# Nanobody substitutions against photosystem reaction center subunit H

The target was photosystem reaction center subunit H from Bradyrhizobium sp. NAS80.1.

Target sequence: MTNGNQRAMSILRELRAAERELVGKAVVLTDGKAGTIDRVFVDNDHGLRVSIRGHDGRWPISTVKHIEN

Starting nanobody, numbered sequentially along the chain: QVQLVESGGGSVQAGGSLRLSCAASGSTSRIFAFGWFRQAPGKEREGVAALVVAYDVPYYADSVKGRFTVSLDNAKNTVYLQMNSLKPEDTALYYCAASQSLEGFDPFNDNYDYWGQGTQVTVSA

All structures and binding changes were computed rather than measured, and reflect how a model judged each variant's interface.

## Trial 1: F32->L/Y59->V/G104->Y

With F32->L/Y59->V/G104->Y, predicted affinity fell far below that of the starting design, which remained the baseline. The model could not place the variant reliably. Originally, binder F32 in CDR1 lay against target A34, while Y59 in CDR2 touched target V28, D31 and G32 and hydrogen-bonded to the L29 backbone. Valine lacks both that reach and the hydroxyl. G104 in CDR3 made backbone hydrogen bonds with target A34 and R53, where a ring may not have fitted.

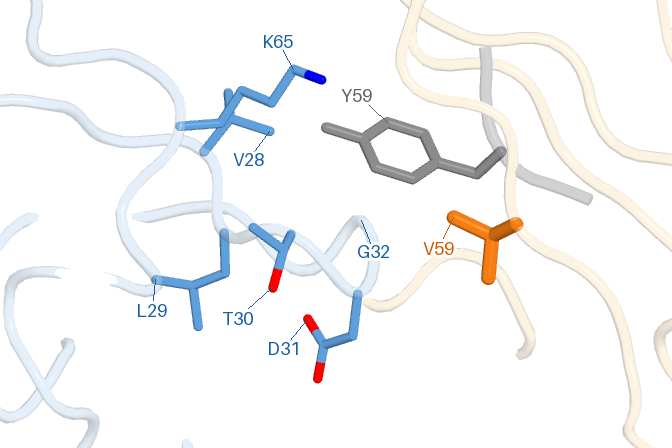
Y59->V beside target V28, L29, D31 and G32, with the old side chain gray, the new one orange and target residues blue. These views use one predicted model apiece and draw its polar contacts as dashes; the description keeps to bonds found in a majority of the models.

## Trial 2: G104->F/D106->E/P107->Y

Against the target, the G104->F/D106->E/P107->Y form was predicted to perform far worse than the baseline, and its pose was uncertain. In CDR3, D106 had formed a salt bridge with target K33, and P107 had rested on target G32. Glutamate kept the charge at greater length, so the two new rings seemed likelier causes.

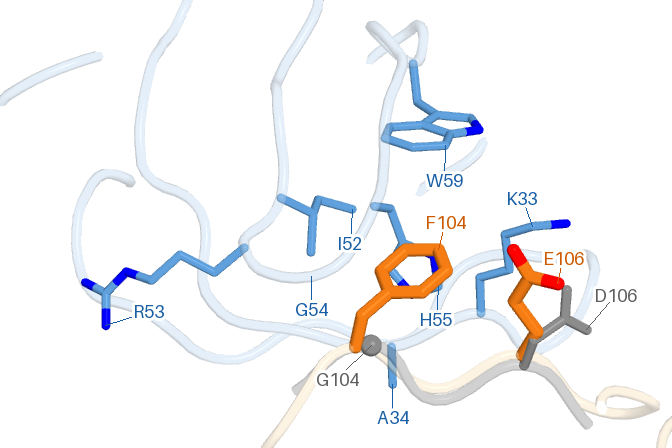
G104->F/D106->E overlaid on the baseline pose, near target K33, A34 and R53.

## Trial 3: F32->V/Y55->N

Upon F32->V/Y55->N, the complex was predicted to form much less readily, with no dependable pose. Binder F32 had covered target A34, and Y55 in CDR2 had covered target V28 and H66. Replacing both rings with small side chains probably removed too much nonpolar surface.

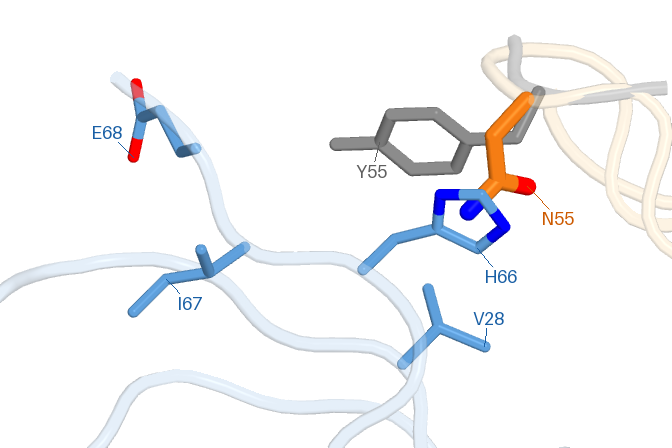
Y55->N overlaid on the baseline pose, near target V28 and H66.

## Trial 4: L102->F/G104->V/P107->V

L102->F/G104->V/P107->V, when placed in the baseline, shifted predicted binding sharply for the worse and left the pose unresolved. L102 in CDR3 had fitted against target A26, A34 and G35. Phenylalanine may have crowded this spot, or valine may have strained the backbone at binder position 104, since glycine can adopt conformations that branched residues resist.

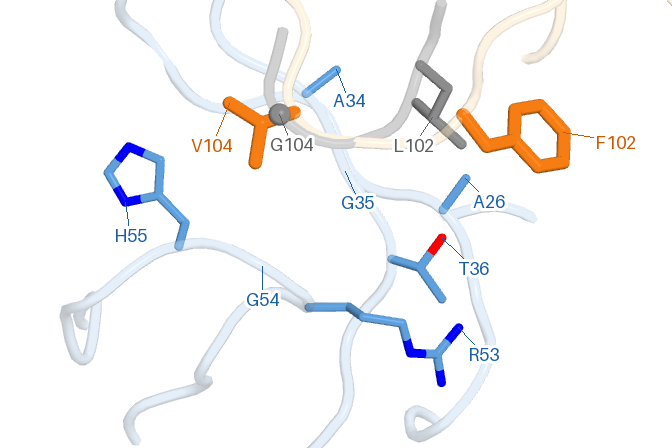
L102->F/G104->V near target A26, A34, G35 and R53.

## Trial 5: Y55->F/F105->L/P107->V

The verdict on Y55->F/F105->L/P107->V was a predicted gain, and it became the baseline. Where binder Y55 had touched target V28 and H66, F55 also reached A26, V27, I67 and E68. Without its hydroxyl, the ring may have settled better on this partly nonpolar patch.

In CDR3, L105 preserved the phenylalanine's packing on target A34 and its backbone hydrogen bonds to target A34 and H55. V107 still touched target G32 and added a backbone hydrogen bond to it, plausibly through the amide hydrogen that proline lacks. Elsewhere, binder Y59 traded contact with target D31 for K65, and binder F32 and G104 lost their links to target A34. No single substitution could be credited.

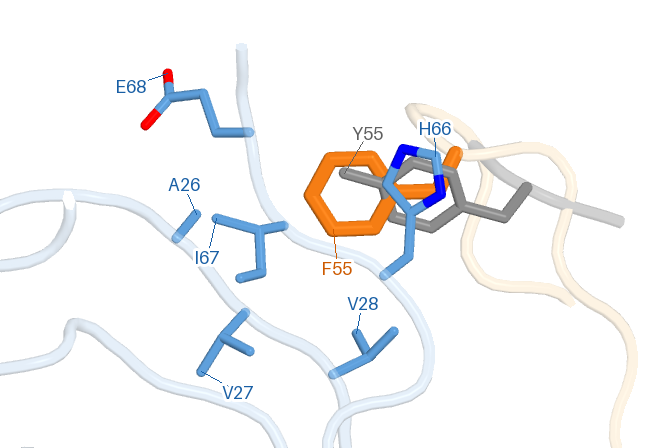
Y55->F beside target A26, V27, V28, H66, I67 and E68.

## Trial 6: F55->Y/Y59->K/L102->I/L105->P

Versus the baseline, F55->Y/Y59->K/L102->I/L105->P was predicted to bind far worse, and no convincing complex emerged. Proline at binder position 105 removed a backbone hydrogen-bond donor beside target A34. Lysine replaced a ring lying on target T30, G32 and K65, possibly setting like charges together. Either could have outweighed the subtler changes at binder positions 55 and 102.

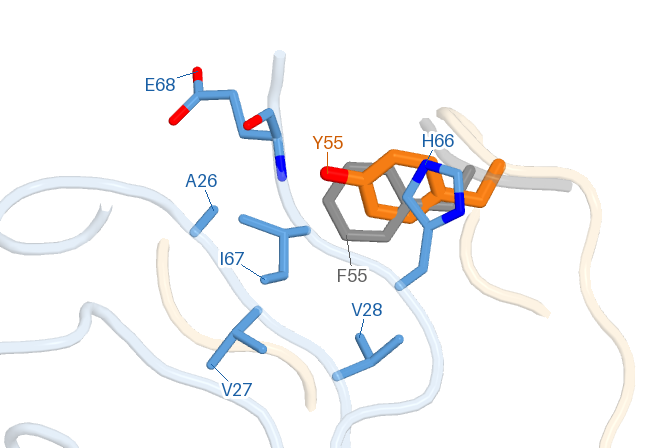
F55->Y overlaid on the baseline pose, near target V28, H66 and E68.

## Trial 7: A54->R/E103->D

With A54->R/E103->D, predicted affinity went up, and both substitutions were carried forward. Binder A54 in CDR2 had made no lasting contact, whereas the long, positive arginine formed a salt bridge with target E68. In CDR3, D103 matched the glutamate it replaced, hydrogen-bonding to the side chain and backbone of target T36 and touching R53. The salt bridge was the more evident explanation, although the shorter, less flexible acid may also have helped.

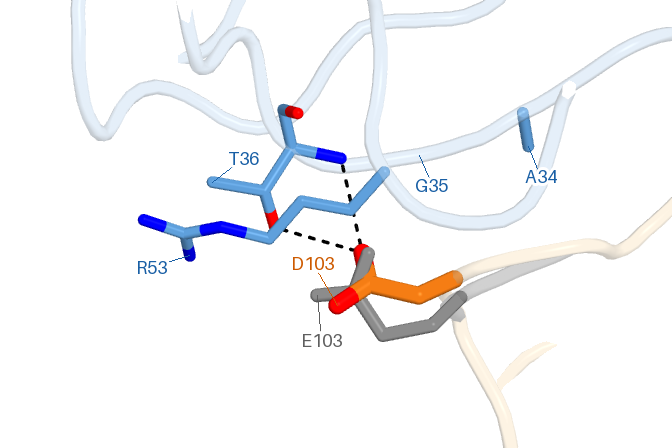
E103->D near target A34, G35, T36 and R53.

## Trial 8: F55->H/L102->Y

The F55->H/L102->Y form was predicted to perform worse than the baseline. Binder H55 touched and hydrogen-bonded to target E68 but gave up the packing on A26, V28, H66 and I67. Y102 kept target A26 and G35 but lost A34, as did the side chain of binder L105. Although binder G104 recovered its bond to target A34 and binder R54 pressed against E68, these additions apparently did not repay the lost packing.

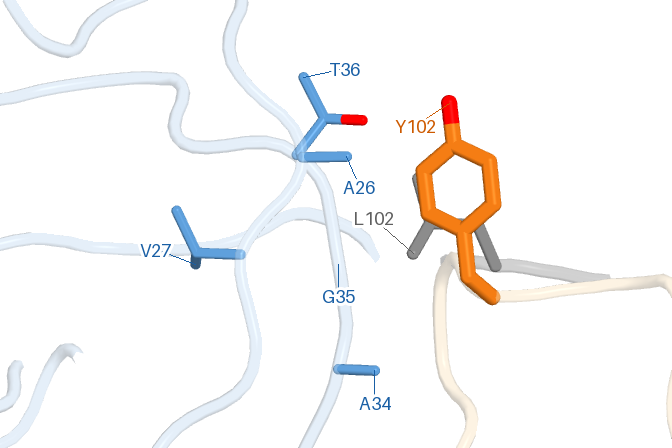
L102->Y near target A26, A34 and G35.

## Trial 9: D103->S/G104->L/L105->A/D106->E

Upon D103->S/G104->L/L105->A/D106->E, the modelled complex formed far less readily and had no trustworthy pose. These consecutive CDR3 residues had bonded to target K33, A34, T36, R53 and H55. Serine shortened the reach toward T36, leucine added bulk in place of glycine, alanine offered less surface to A34, and glutamate lengthened the partner of K33. Their effects could not be separated.

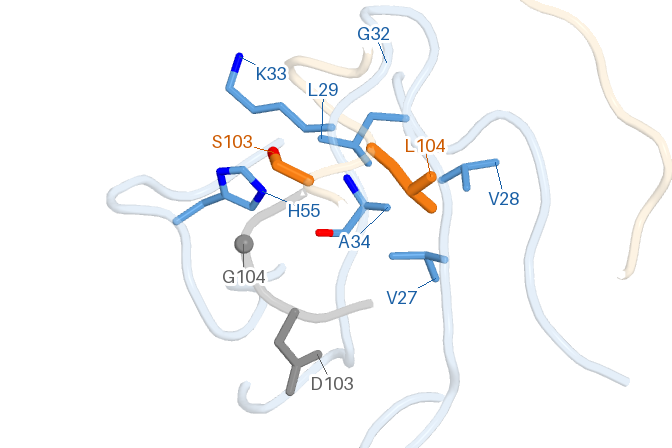
G104->L/D103->S overlaid on the baseline pose, with target K33, A34 and H55.

## Trial 10: P58->T/Q100->I/S101->P/L102->V

P58->T/Q100->I/S101->P/L102->V shifted predicted binding favorably and gave a new baseline. In CDR2, P58 had only grazed target K65, while T58 hydrogen-bonded to it through the binder backbone. The smaller V102 kept target A34 and G35 but released A26. Binder F32 now packed on target V28 and A34, and G104 regained its backbone bond with A34.

Neither position 100 nor 101 in CDR3 held a steady target contact before or after. Isoleucine and proline may have helped by stiffening the loop, but the contacts could not establish this.

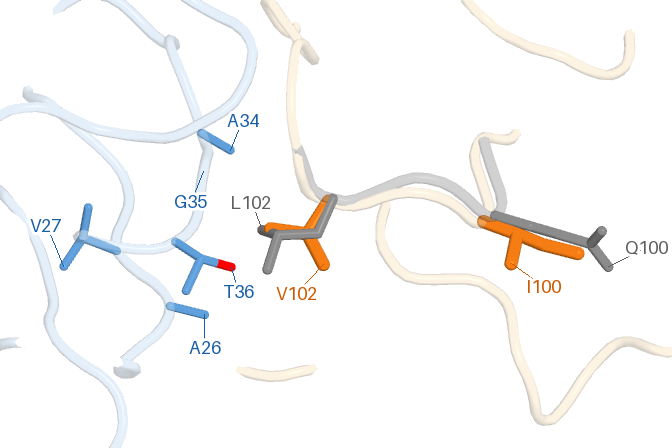
L102->V/Q100->I with target A26, A34 and G35.

## Trial 11: F55->Y/Y59->I/D103->Y/F108->D

The verdict on F55->Y/Y59->I/D103->Y/F108->D was a large predicted loss, without a settled pose. Besides restoring the hydroxyl at binder position 55, it removed the tyrosine bonded to target L29 and the acid bonded to target T36. F108 in CDR3 had only brushed target D31, and an aspartate there may have been repelled.

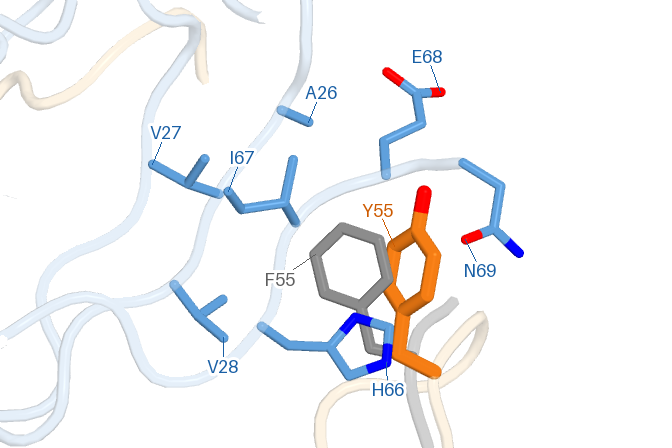
F55->Y overlaid on the baseline pose, beside target A26 to V28 and H66 to N69.

## Trial 12: F55->Y/D106->A

Versus the baseline, F55->Y/D106->A was predicted to bind worse. Binder Y55 gained hydrogen bonds to the backbone of target A26 and E68 but no longer packed on A26 or V27, and binder Y59 lost target T30. D106 by then only skimmed the surface around target K33, as did A106. The new bonds may not have offset the cost of taking a hydroxyl out of water, although losing the charge near K33 could also have mattered.

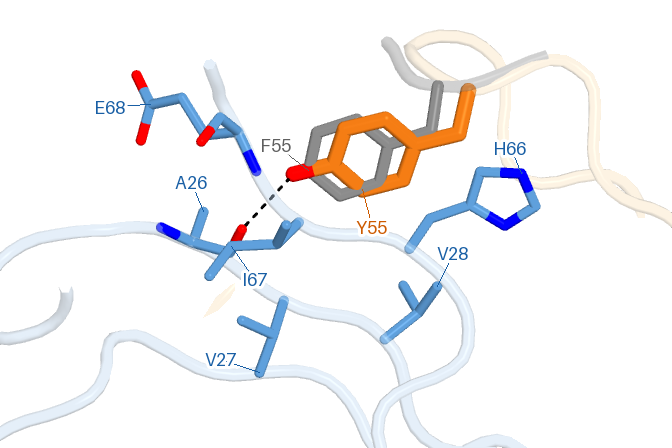
F55->Y beside target A26, V27, V28 and E68.

## Trial 13: D103->V/G104->D/L105->N

With D103->V/G104->D/L105->N, predicted affinity dropped steeply, and the binder's placement was doubtful. Valine's side chain could not reproduce the hydrogen bonding to target T36. The other substitutions put polar groups on a stretch that had bonded to target A34, R53 and H55 through its backbone, possibly disturbing that pairing.

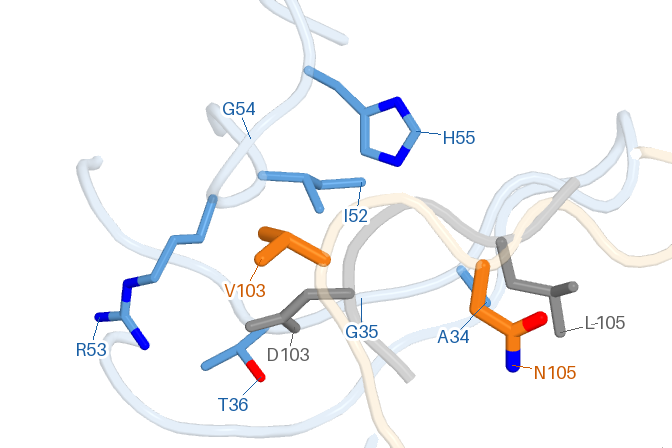
D103->V/L105->N near target A34, T36, R53 and H55.

## Trial 14: Y59->G/D103->S

The Y59->G/D103->S form was predicted to perform far worse than the baseline, with no reliable pose. Glycine deleted the side chain spanning target L29, T30, G32 and K65. Serine could still hydrogen-bond, but was probably a poor substitute for a carboxylate between target T36 and the positive R53.

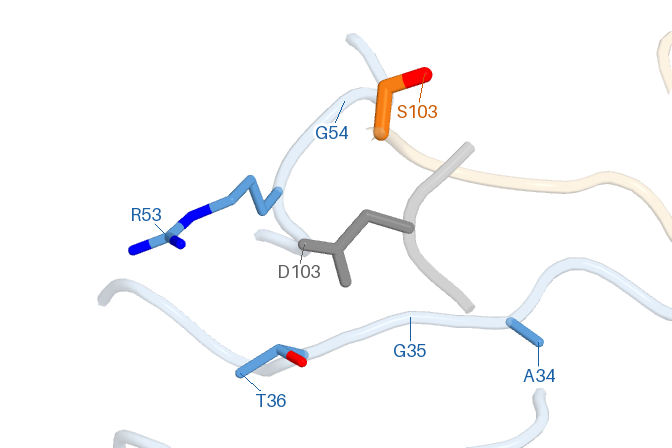
D103->S near target T36 and R53.

## Trial 15: V52->A/F55->L/G104->P/D106->P

Upon V52->A/F55->L/G104->P/D106->P, the complex was predicted to form much less readily, and its geometry was unresolved. In CDR2, V52 and F55 had both covered target V28, and both became smaller. The two prolines removed amide hydrogens from CDR3 and probably distorted its fit against target A34 and R53.

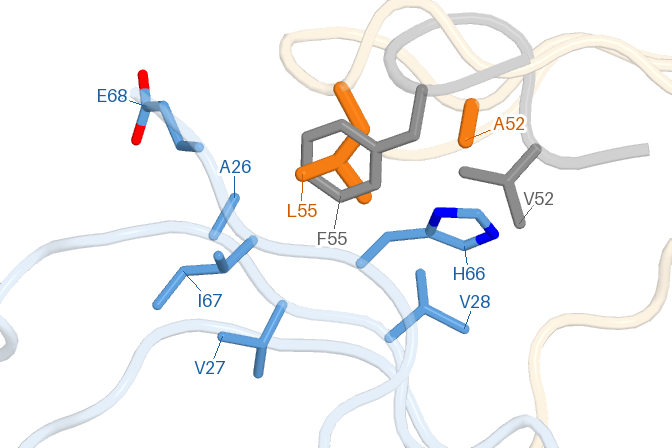
F55->L/V52->A near target V28, H66 and I67.

## Trial 16: F55->I/G104->N/L105->I/V107->N

F55->I/G104->N/L105->I/V107->N, placed in the baseline, shifted predicted binding strongly downward and yielded no credible pose. Isoleucine kept binder position 55 nonpolar but lacked the flat face that had spanned six target residues. The CDR3 substitutions altered residues whose backbones had paired with target G32, A34, R53 and H55, so either loop could have been responsible.

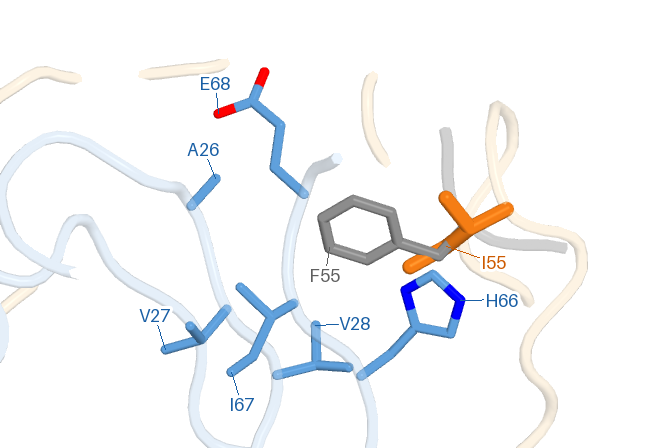
F55->I overlaid on the baseline pose, near target V28, H66 and I67.

## Trial 17: D56->G/P101->T/L105->P

The verdict on D56->G/P101->T/L105->P was a heavy predicted loss, with the pose left uncertain. Binder D56 in CDR2 and P101 had no persistent target contacts, whereas L105 had made backbone bonds to target A34 and H55. As in trial 6, the missing amide hydrogen of proline was a plausible cause.

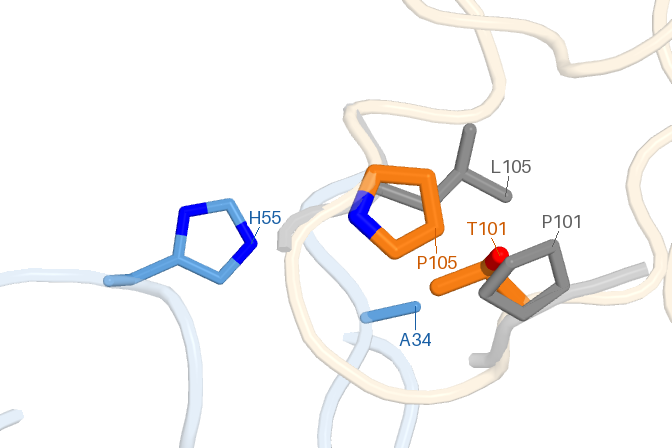
L105->P/P101->T with target A34 and H55.

## Trial 18: R54->Y/F55->Y/V107->A/F108->I

Versus the baseline, R54->Y/F55->Y/V107->A/F108->I was predicted to bind far worse and could not be positioned with confidence. Tyrosine at binder position 54 could not form the salt bridge to target E68, and its neighbor regained a hydroxyl. Alanine and isoleucine reduced the side chains beside target G32 and D31, respectively. Several smaller losses may have added up.

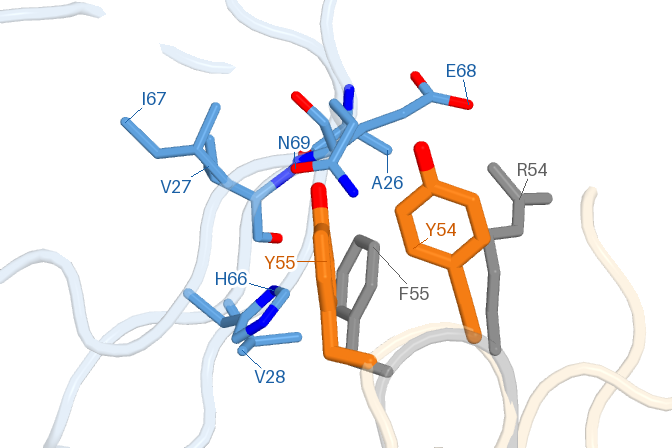
F55->Y/R54->Y overlaid on the baseline pose, near target H66, I67 and E68.

## Trial 19: D56->G/T58->P/L105->F

With D56->G/T58->P/L105->F, predicted affinity stayed about level, and the baseline was retained. Binder G56, like the aspartate, made no steady contact. P58 kept the backbone bond to target K65, so that bond did not require threonine. F105 preserved the backbone bonds to target A34 and H55 and added packing on A34. Meanwhile, binder V102 and G104 lost their links to A34, and binder F32 lost target V28, perhaps cancelling any benefit.

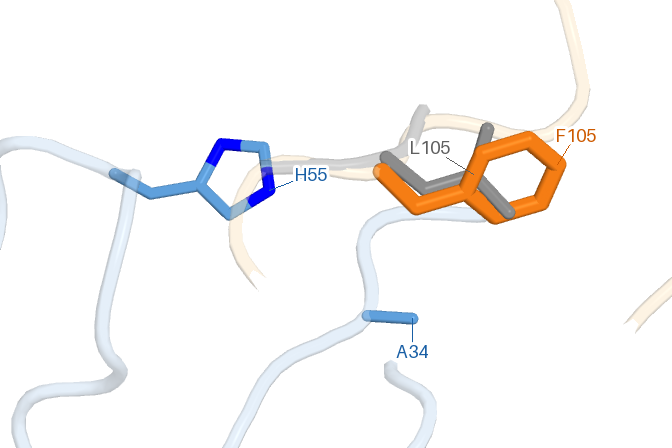
L105->F beside target A34 and H55.

## What the predictions favored

The best design came from trial 10 and carried the substitutions of trials 5, 7 and 10. It was predicted to bind far better than the starting nanobody, with moderate confidence in the modelled interface.

Final sequence: QVQLVESGGGSVQAGGSLRLSCAASGSTSRIFAFGWFRQAPGKEREGVAALVVRFDVTYYADSVKGRFTVSLDNAKNTVYLQMNSLKPEDTALYYCAASIPVDGLDVFNDNYDYWGQGTQVTVSA

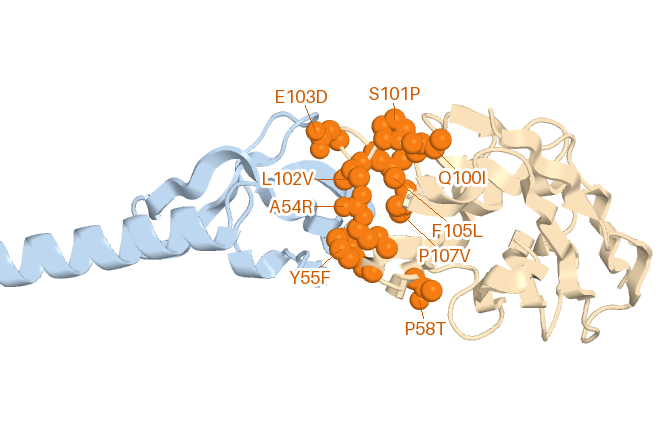
The final complex, with the target pale blue, the binder pale orange and side chains that differ from the start as orange spheres.

On the target patch around V28 and H66, the predictions favored nonpolar cover from binder F32, V52, V57 and especially F55. Beside these, they favored a positive residue at 54 for target E68, and tyrosine at 59 to reach the target L29 backbone and pack on T30, G32 and K65.

Along target G32 to T36, they favored close backbone pairing with CDR3: a compact nonpolar residue at 102, an acid at 103 for target T36 and R53, glycine at 104, leucine or phenylalanine at 105, and valine at 107. Binder positions 56 and 58 appeared more tolerant.

Every variant that replaced binder Y59 or G104, removed the acid at 103 or put proline at 105 was predicted to bind far worse, and every move away from F55 accompanied a predicted loss. Since no substitution was tested alone, these were patterns rather than isolated effects, but they marked the changes to avoid.